The target is a Knr4/Smi1-like domain-containing protein from Paenibacillus.

Target sequence: MNIPFEGCTEAELSLLESEIGNKLPFAYQEFLLAAGHNHGKLFQGSDSGFSQLRDLQIEARELVRENNYPIILLENAFIFSMHQGYEIRFFELNGNDNSPVLEWYEGSDKGIVMLSESFEDFLQTQIEQHSHVKFKISSVLDE

Starting minibinder sequence: SSSSSSKRKRRLLFKTFLKLLFKKLSEQPAFAAPPPPPPPPNLSPKSRKRYERSYDRYYPEDYYNYPYYDYSEVILDVIEEVRKAAA

Structure prediction before any mutation:
């Protein structure tokens, strides 16, 4: 039996944004509304569900602090994914609808890196991991 | 303006794309993802415990019993449906 993907509600999204004091990027808002509570195996191995997001803000910062890693997670950082407890993906929220996706993992020699220029691009790369098809979401939207 | 109208159309189509995609994916059989990558070798003791608990949660012994499934046709079907909605 397949369990349907489940989005969060507009009210849940609005409350989250109020609590963090920042607007989330447009594409990520739409992801949460479409599949935030349950997105199947799309991000297998990662804590990325809507119900986990508040804990991720704490857990990611504890990971860095407890181990004295030489990076800084700014107050406007919003962690949306933690893979297996050692790799985080996040935005630095600044009111931009299209904030880049940043990544850091424990033991990294590179520090914080930009993984994708936008959540749309990031989501496209994650979806492509489950297929042999190459596509650009922008191409679909421009037709 | 036409720029504002185009932005609204793109946003609506993106919403449609995501809803259709996730609806179709939820209708698919269970699938196996690729094996997890090995962890970084230098995890702290506390992080190794987190890794081990997360691994058991996401990769139980029966994880590899699911048939492999390629989502290519689902993705192409969604793209075609969005193109029809955009016309």

All structures and binding outcomes here come from prediction rather than measurement.

## Design 1

Pro37→Ala replaces a binder proline that grazes target Tyr86, and Tyr58→Ala removes a ring hydrogen-bonded to target Ser46 and Asp47. Computed binding is essentially unchanged, so the start remains the incumbent. Ala58 keeps only a backbone hydrogen bond to target Gln44, suggesting that the ring is dispensable.

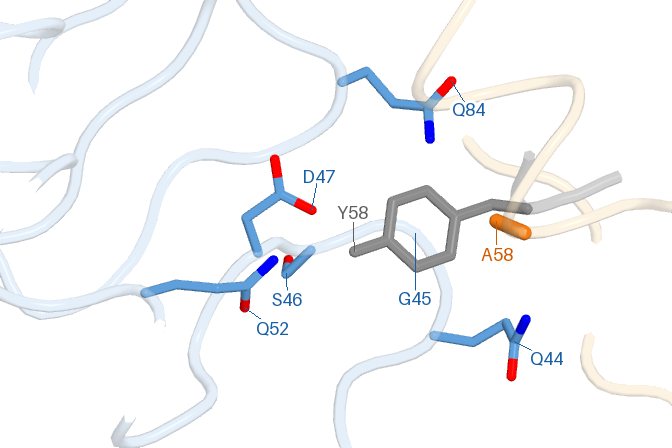
Tyr58→Ala, with the old side chain gray, the new one orange, and target residues including Gln44, Ser46 and Asp47 blue. Only one of the repeated predictions is pictured each time, with dashes for its possible hydrogen bonds; only those that persist from model to model count as bonds in the text.

## Design 2

Arg11→Lys alters a first-helix contact with target Phe26 and Asp97, and Ala30→Glu adds a loop charge near target Asn2. The design ranks higher and becomes the incumbent. Lys11 preserves both contacts, while binder Glu30 forms a salt bridge with target Lys41. That pairing may help, though neither swap is tested alone.

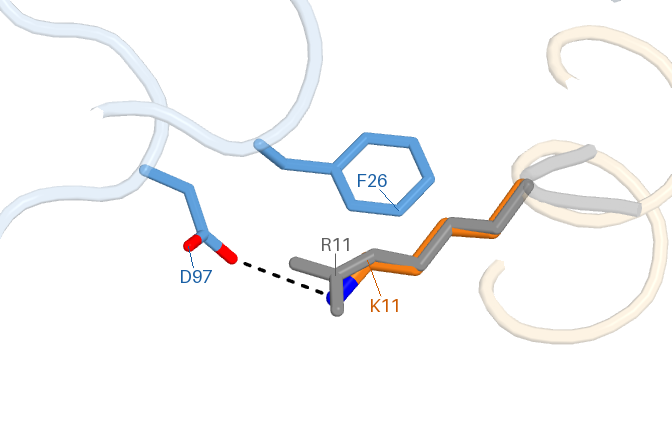
Arg11→Lys beside target Phe26 and Asp97.

## Design 3

Phe22→Leu shrinks a side chain nestled among target Phe5, Phe31, Ala34, Ala35 and Leu42, and Ala33→Val enlarges one against target Gln44. The ranking hardly moves, and the incumbent stays. Val33 still meets Gln44. Leu22 reaches only Phe5 and Ala34, so this hydrophobic pocket apparently tolerates partial filling.

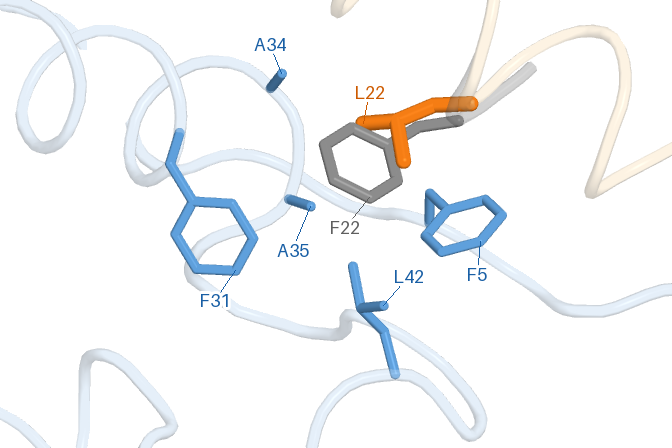
Phe22→Leu among target Phe5, Phe31, Ala34, Ala35 and Leu42.

## Design 4

Pro40→Tyr and Tyr51→Glu change residues resting on target Tyr86, alongside Lys15→Arg at target Glu30 and Asn42→Leu near target Tyr69. Computed binding goes down. Arg15 keeps the salt bridge, but the other new residues make no stable contact. Losing nonpolar cover over target Tyr86 and Tyr105 is a plausible cause.

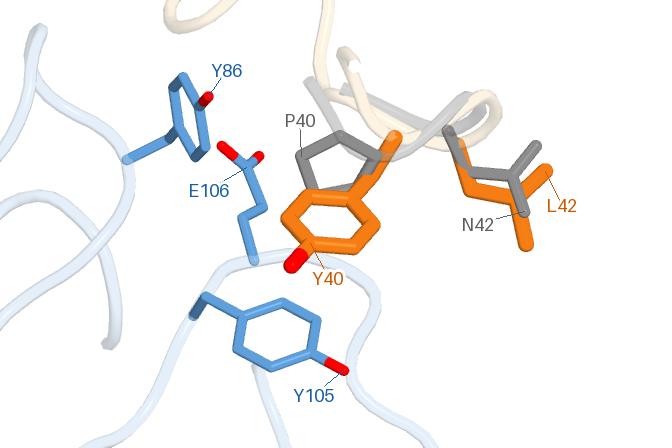
Pro40→Tyr and Asn42→Leu with target Tyr86, Tyr105 and Glu106.

## Design 5

Phe31→Ile, Tyr59→Lys, Asp70→Tyr and Tyr71→Phe replace loop residues hydrogen-bonded to target Lys41, Gln44, His132 and His130, respectively. The calculation strongly disfavors the combination. All those bonds disappear, although Phe71 still touches His130. Some involved the binder's backbone, suggesting that the swaps disturb loop geometry.

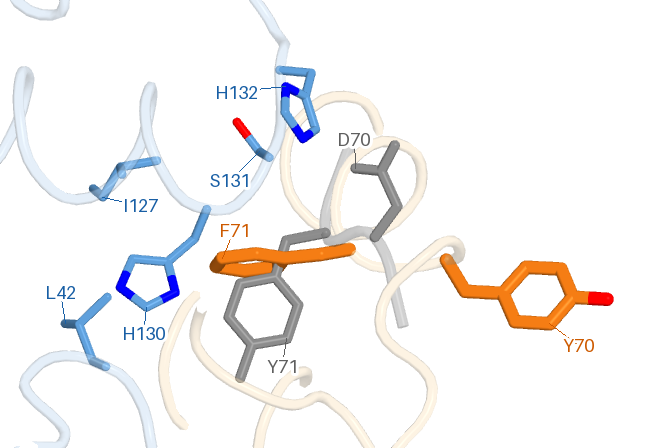
Tyr71→Phe and Asp70→Tyr near target His130, Ser131 and His132.

## Design 6

Ser26→Leu alters a contact with target Pro4 and Phe5, and Ser44→Phe removes a hydroxyl bonded to target Glu106. Arg50→Gln and Ser54→Ala change second-helix residues against target Gly85 and Gln84. The design ranks far worse. The binder cannot be placed reliably, so contacts cannot show which swap is responsible.

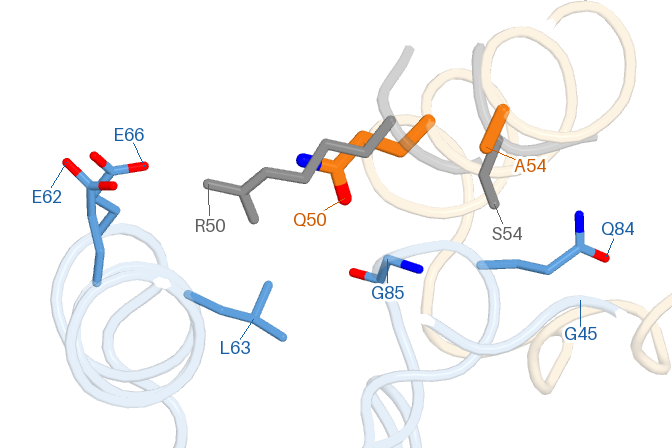
Arg50→Gln and Ser54→Ala, overlaid on the earlier design's pose, near target Glu66, Gln84 and Gly85.

## Design 7

Lys15→Leu removes the charge paired with target Glu30, and Phe22→Trp enlarges the ring in the hydrophobic pocket. Together they are predicted to diminish binding sharply. Leu15 touches target Ala27 and Glu30 without a salt bridge. Trp22 leaves target Phe31, Ala34 and Ala35 for His39, Lys41, Ile127 and His130, perhaps because its bulk is awkward to accommodate.

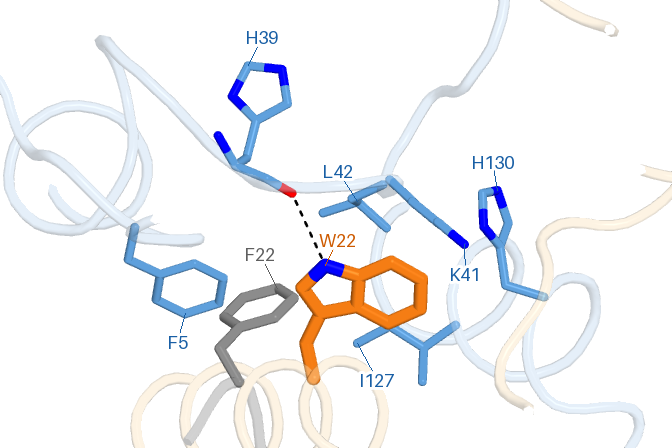
Phe22→Trp, with the old binder overlaid on the new pose, among target Phe5, His39, Leu42 and His130.

## Design 8

Leu25→Met changes a contact with target Phe5, and Ser4→Pro lies outside the interface. Pro37→Thr and Arg83→Lys replace residues that skim target Tyr86 and Val140, respectively. Computed binding goes up, and all four swaps enter the incumbent. Met25 stays against Phe5, Lys83 settles onto Val140, and binder Ser26 hydrogen-bonds to the Phe5 backbone. A closer fit may explain the gain, but no single swap can be credited.

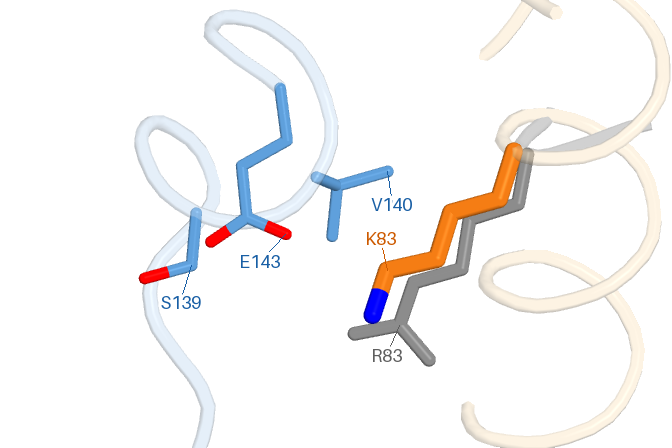
Arg83→Lys beside target Ser139, Val140 and Glu143.

## Design 9

Lys19→Arg changes a residue with no lasting target contact, and Ala33→Gly removes a methyl group against target Lys41 and Gln44. The design ranks level with the incumbent, which is retained. Arg19 remains unengaged and Gly33 only brushes Lys41, so the methyl probably contributes little.

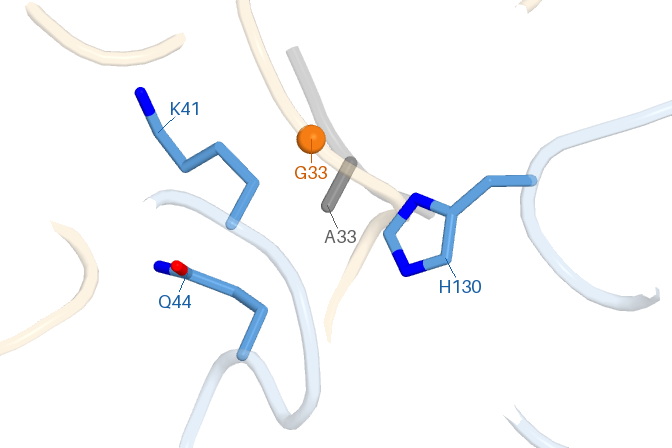
Ala33→Gly near target Lys41, Gln44 and His130.

## Design 10

Leu18→Ile reshapes a contact with target Glu30 and Leu123, and Tyr51→Glu replaces the ring against target Gln84 and Tyr86. Computed binding holds steady, and neither swap is kept. Ile18 makes only glancing contacts, while Glu51 still reaches Tyr86. This tolerance suggests that Tyr51→Glu alone does not account for design 4.

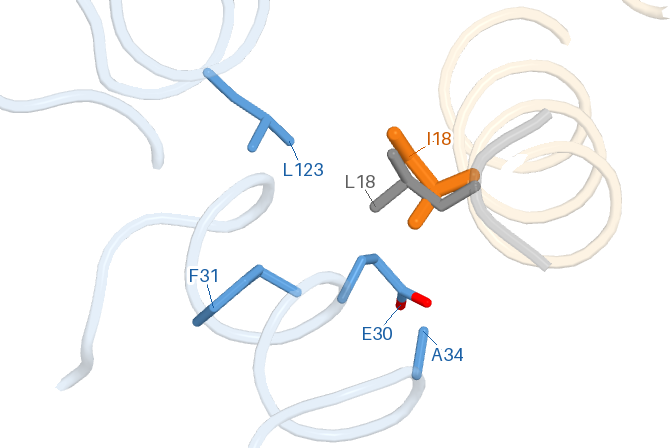
Leu18→Ile among target Glu30, Phe31, Ala34 and Leu123.

## Design 11

Lys15→Asn and Phe22→Met alter the partner of target Glu30 and the pocket residue. Arg50→Ala trims a contact with target Gly85, and Tyr69→Phe lies at the edge of target His130. The design ranks much lower. Asn15 hydrogen-bonds to Glu30, Met22 meets only target Phe5 and Ala35, and Ala50 scarcely reaches the target. Design 3 tolerates both reduced pocket contact and loss of the Lys15 salt bridge, so Arg50→Ala or the combined losses may matter more.

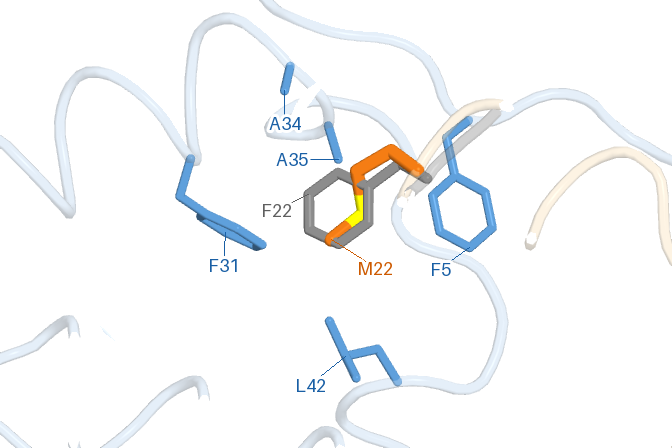
Phe22→Met with target Phe5, Phe31, Ala34, Ala35 and Leu42.

## Design 12

Leu13→Phe enlarges a residue just reaching target Leu141, and Pro40→Val replaces the proline against target Tyr86 and Tyr105. Computed binding falls steeply. Phe13 gains contact with target Ile137 and Val140, and Val40 retains both tyrosines, so their contacts do not explain the drop. Proline's rigidity may matter, or Phe13 may crowd binder Phe14, which loses target Leu141.

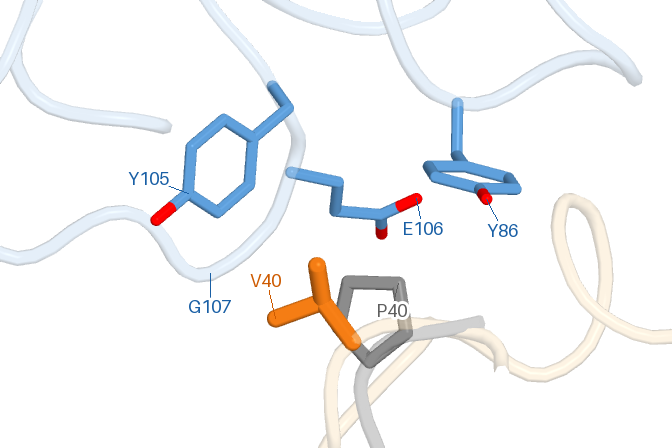
Pro40→Val beside target Tyr86 and Tyr105.

## Design 13

Ser44→Asp and Tyr71→Glu put acids at positions hydrogen-bonded to target Glu106 and His130. Tyr63→Phe alters a contact with target Gln44, and Ile79→His one with target Phe135 and Val140. The design is heavily disfavored by the calculation. The binder shifts, and none of the new residues holds a contact. Repulsion between Asp44 and target Glu106, or a polar histidine on a hydrophobic patch, could contribute.

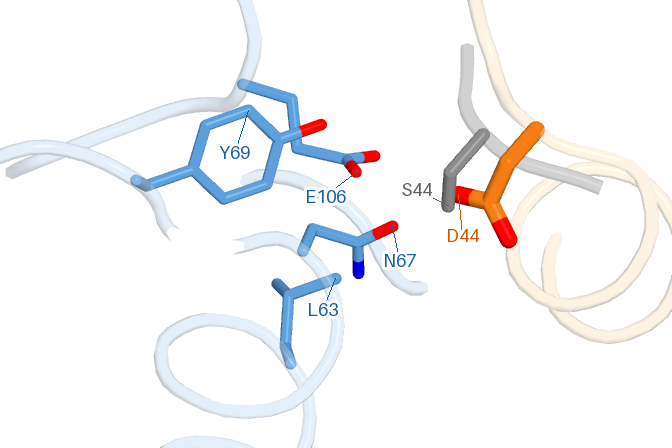
Ser44→Asp near target Asn67, Tyr69 and Glu106.

## Design 14

Ser26→Leu removes the hydroxyl bonded to the target Phe5 backbone. Arg50→His and Ser54→Glu change contacts with target Gly85 and Gln84, and Ile75→Met one with target Ile127 and Phe135. The swaps are predicted to diminish binding greatly. Met75 keeps both partners, but Leu26 loses the hydrogen bond, and His50 and Glu54 largely disengage, making these three likelier causes. The same three positions also change in design 6.

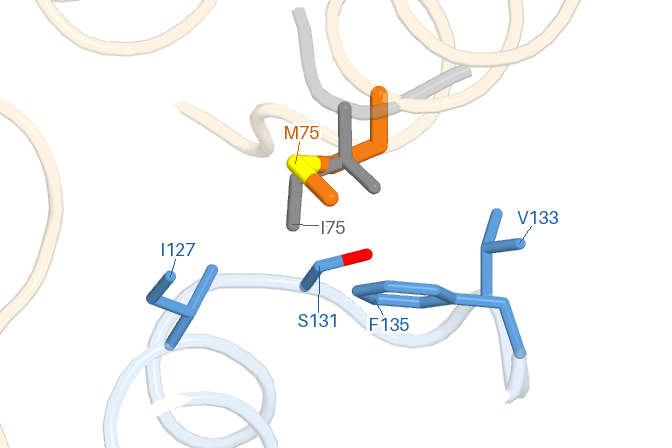
Ile75→Met beside target Ile127, Val133 and Phe135.

## Design 15

Arg10→Gly removes a side chain salt-bridged to target Glu120 and Asp142, and Phe22→Trp again enlarges the pocket residue. Tyr63→Thr and Ser72→His alter contacts with target Gln44 and the His132 backbone. The design ranks far lower. Trp22 keeps the pocket contacts this time, but Thr63 disengages and His72 trades a hydrogen bond for contact with target Val133. Lost polar interactions and a helix-loosening glycine may therefore matter more than the tryptophan.

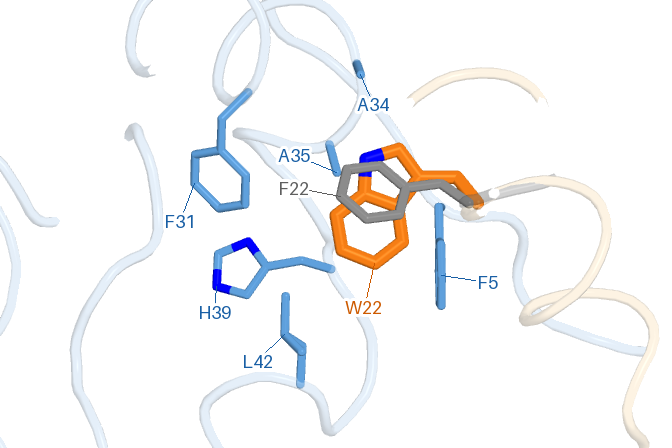
Phe22→Trp among target Phe5, Phe31, Ala34, Ala35 and Leu42.

## Design 16

Pro29→Asp changes a loop residue lightly touching target Asn2, and Phe31→Arg replaces one that leans on target Lys41 and hydrogen-bonds to it through the backbone. Computed binding is about the same, and the incumbent stands. Asp29 makes no stable contact, while Arg31 keeps the backbone bond, which may matter more than the ring.

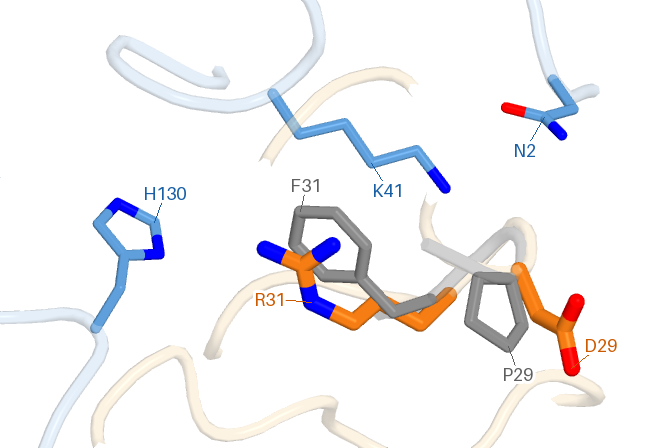
Phe31→Arg and Pro29→Asp near target Asn2, Lys41 and His130.

## What the predictions favor

Design 8 ranks best overall and has a confidently predicted interface. It carries Arg11→Lys and Ala30→Glu from design 2, plus Ser4→Pro, Leu25→Met, Pro37→Thr and Arg83→Lys.

Final sequence: SSSPSSKRKRKLLFKTFLKLLFKKMSEQPEFAAPPPTPPPPNLSPKSRKRYERSYDRYYPEDYYNYPYYDYSEVILDVIEEVKKAAA

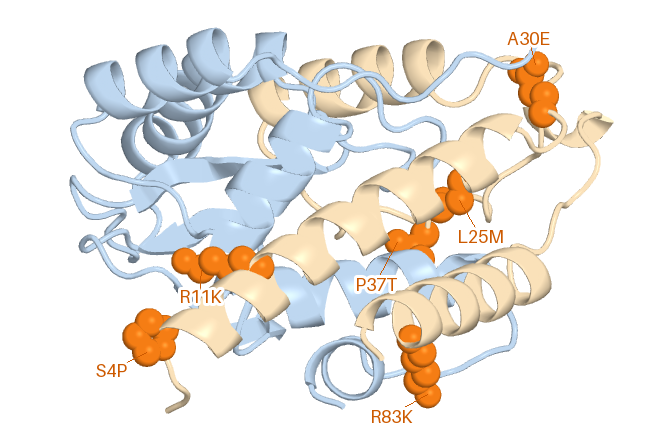
The final complex, with the target pale blue, the binder pale orange, and side chains that differ from the start as orange spheres.

The predictions favor hydrophobic helix faces bordered by complementary charges. Binder Phe14, never varied, lies across target Phe26, Ile137 and Leu141. Binder Phe22 and Met25 meet the pocket around target Phe5, with leucine tolerated at 22, while binder Ile75 and Ile79 cover target Phe135. Basic residues at binder positions 10, 11 and 15 pair with nearby target acids.

Elsewhere, the favored binder keeps Pro40 against target Tyr86 and Tyr105, small hydrogen-bonding serines at 26 and 44, Arg50 and Ser54 against target Gly85 and Gln84, and hydrogen bonds from positions 70–72 to target His130 and His132. Binder rings at 31, 51 and 58 appear replaceable.

The calculation disfavors designs that replace Pro40 or Arg50, or that carry tryptophan or methionine at 22, leucine at 26, a bulky or acidic residue at 44, glycine at 10 or histidine at 79. Because every design combines swaps, these individual preferences remain inferences.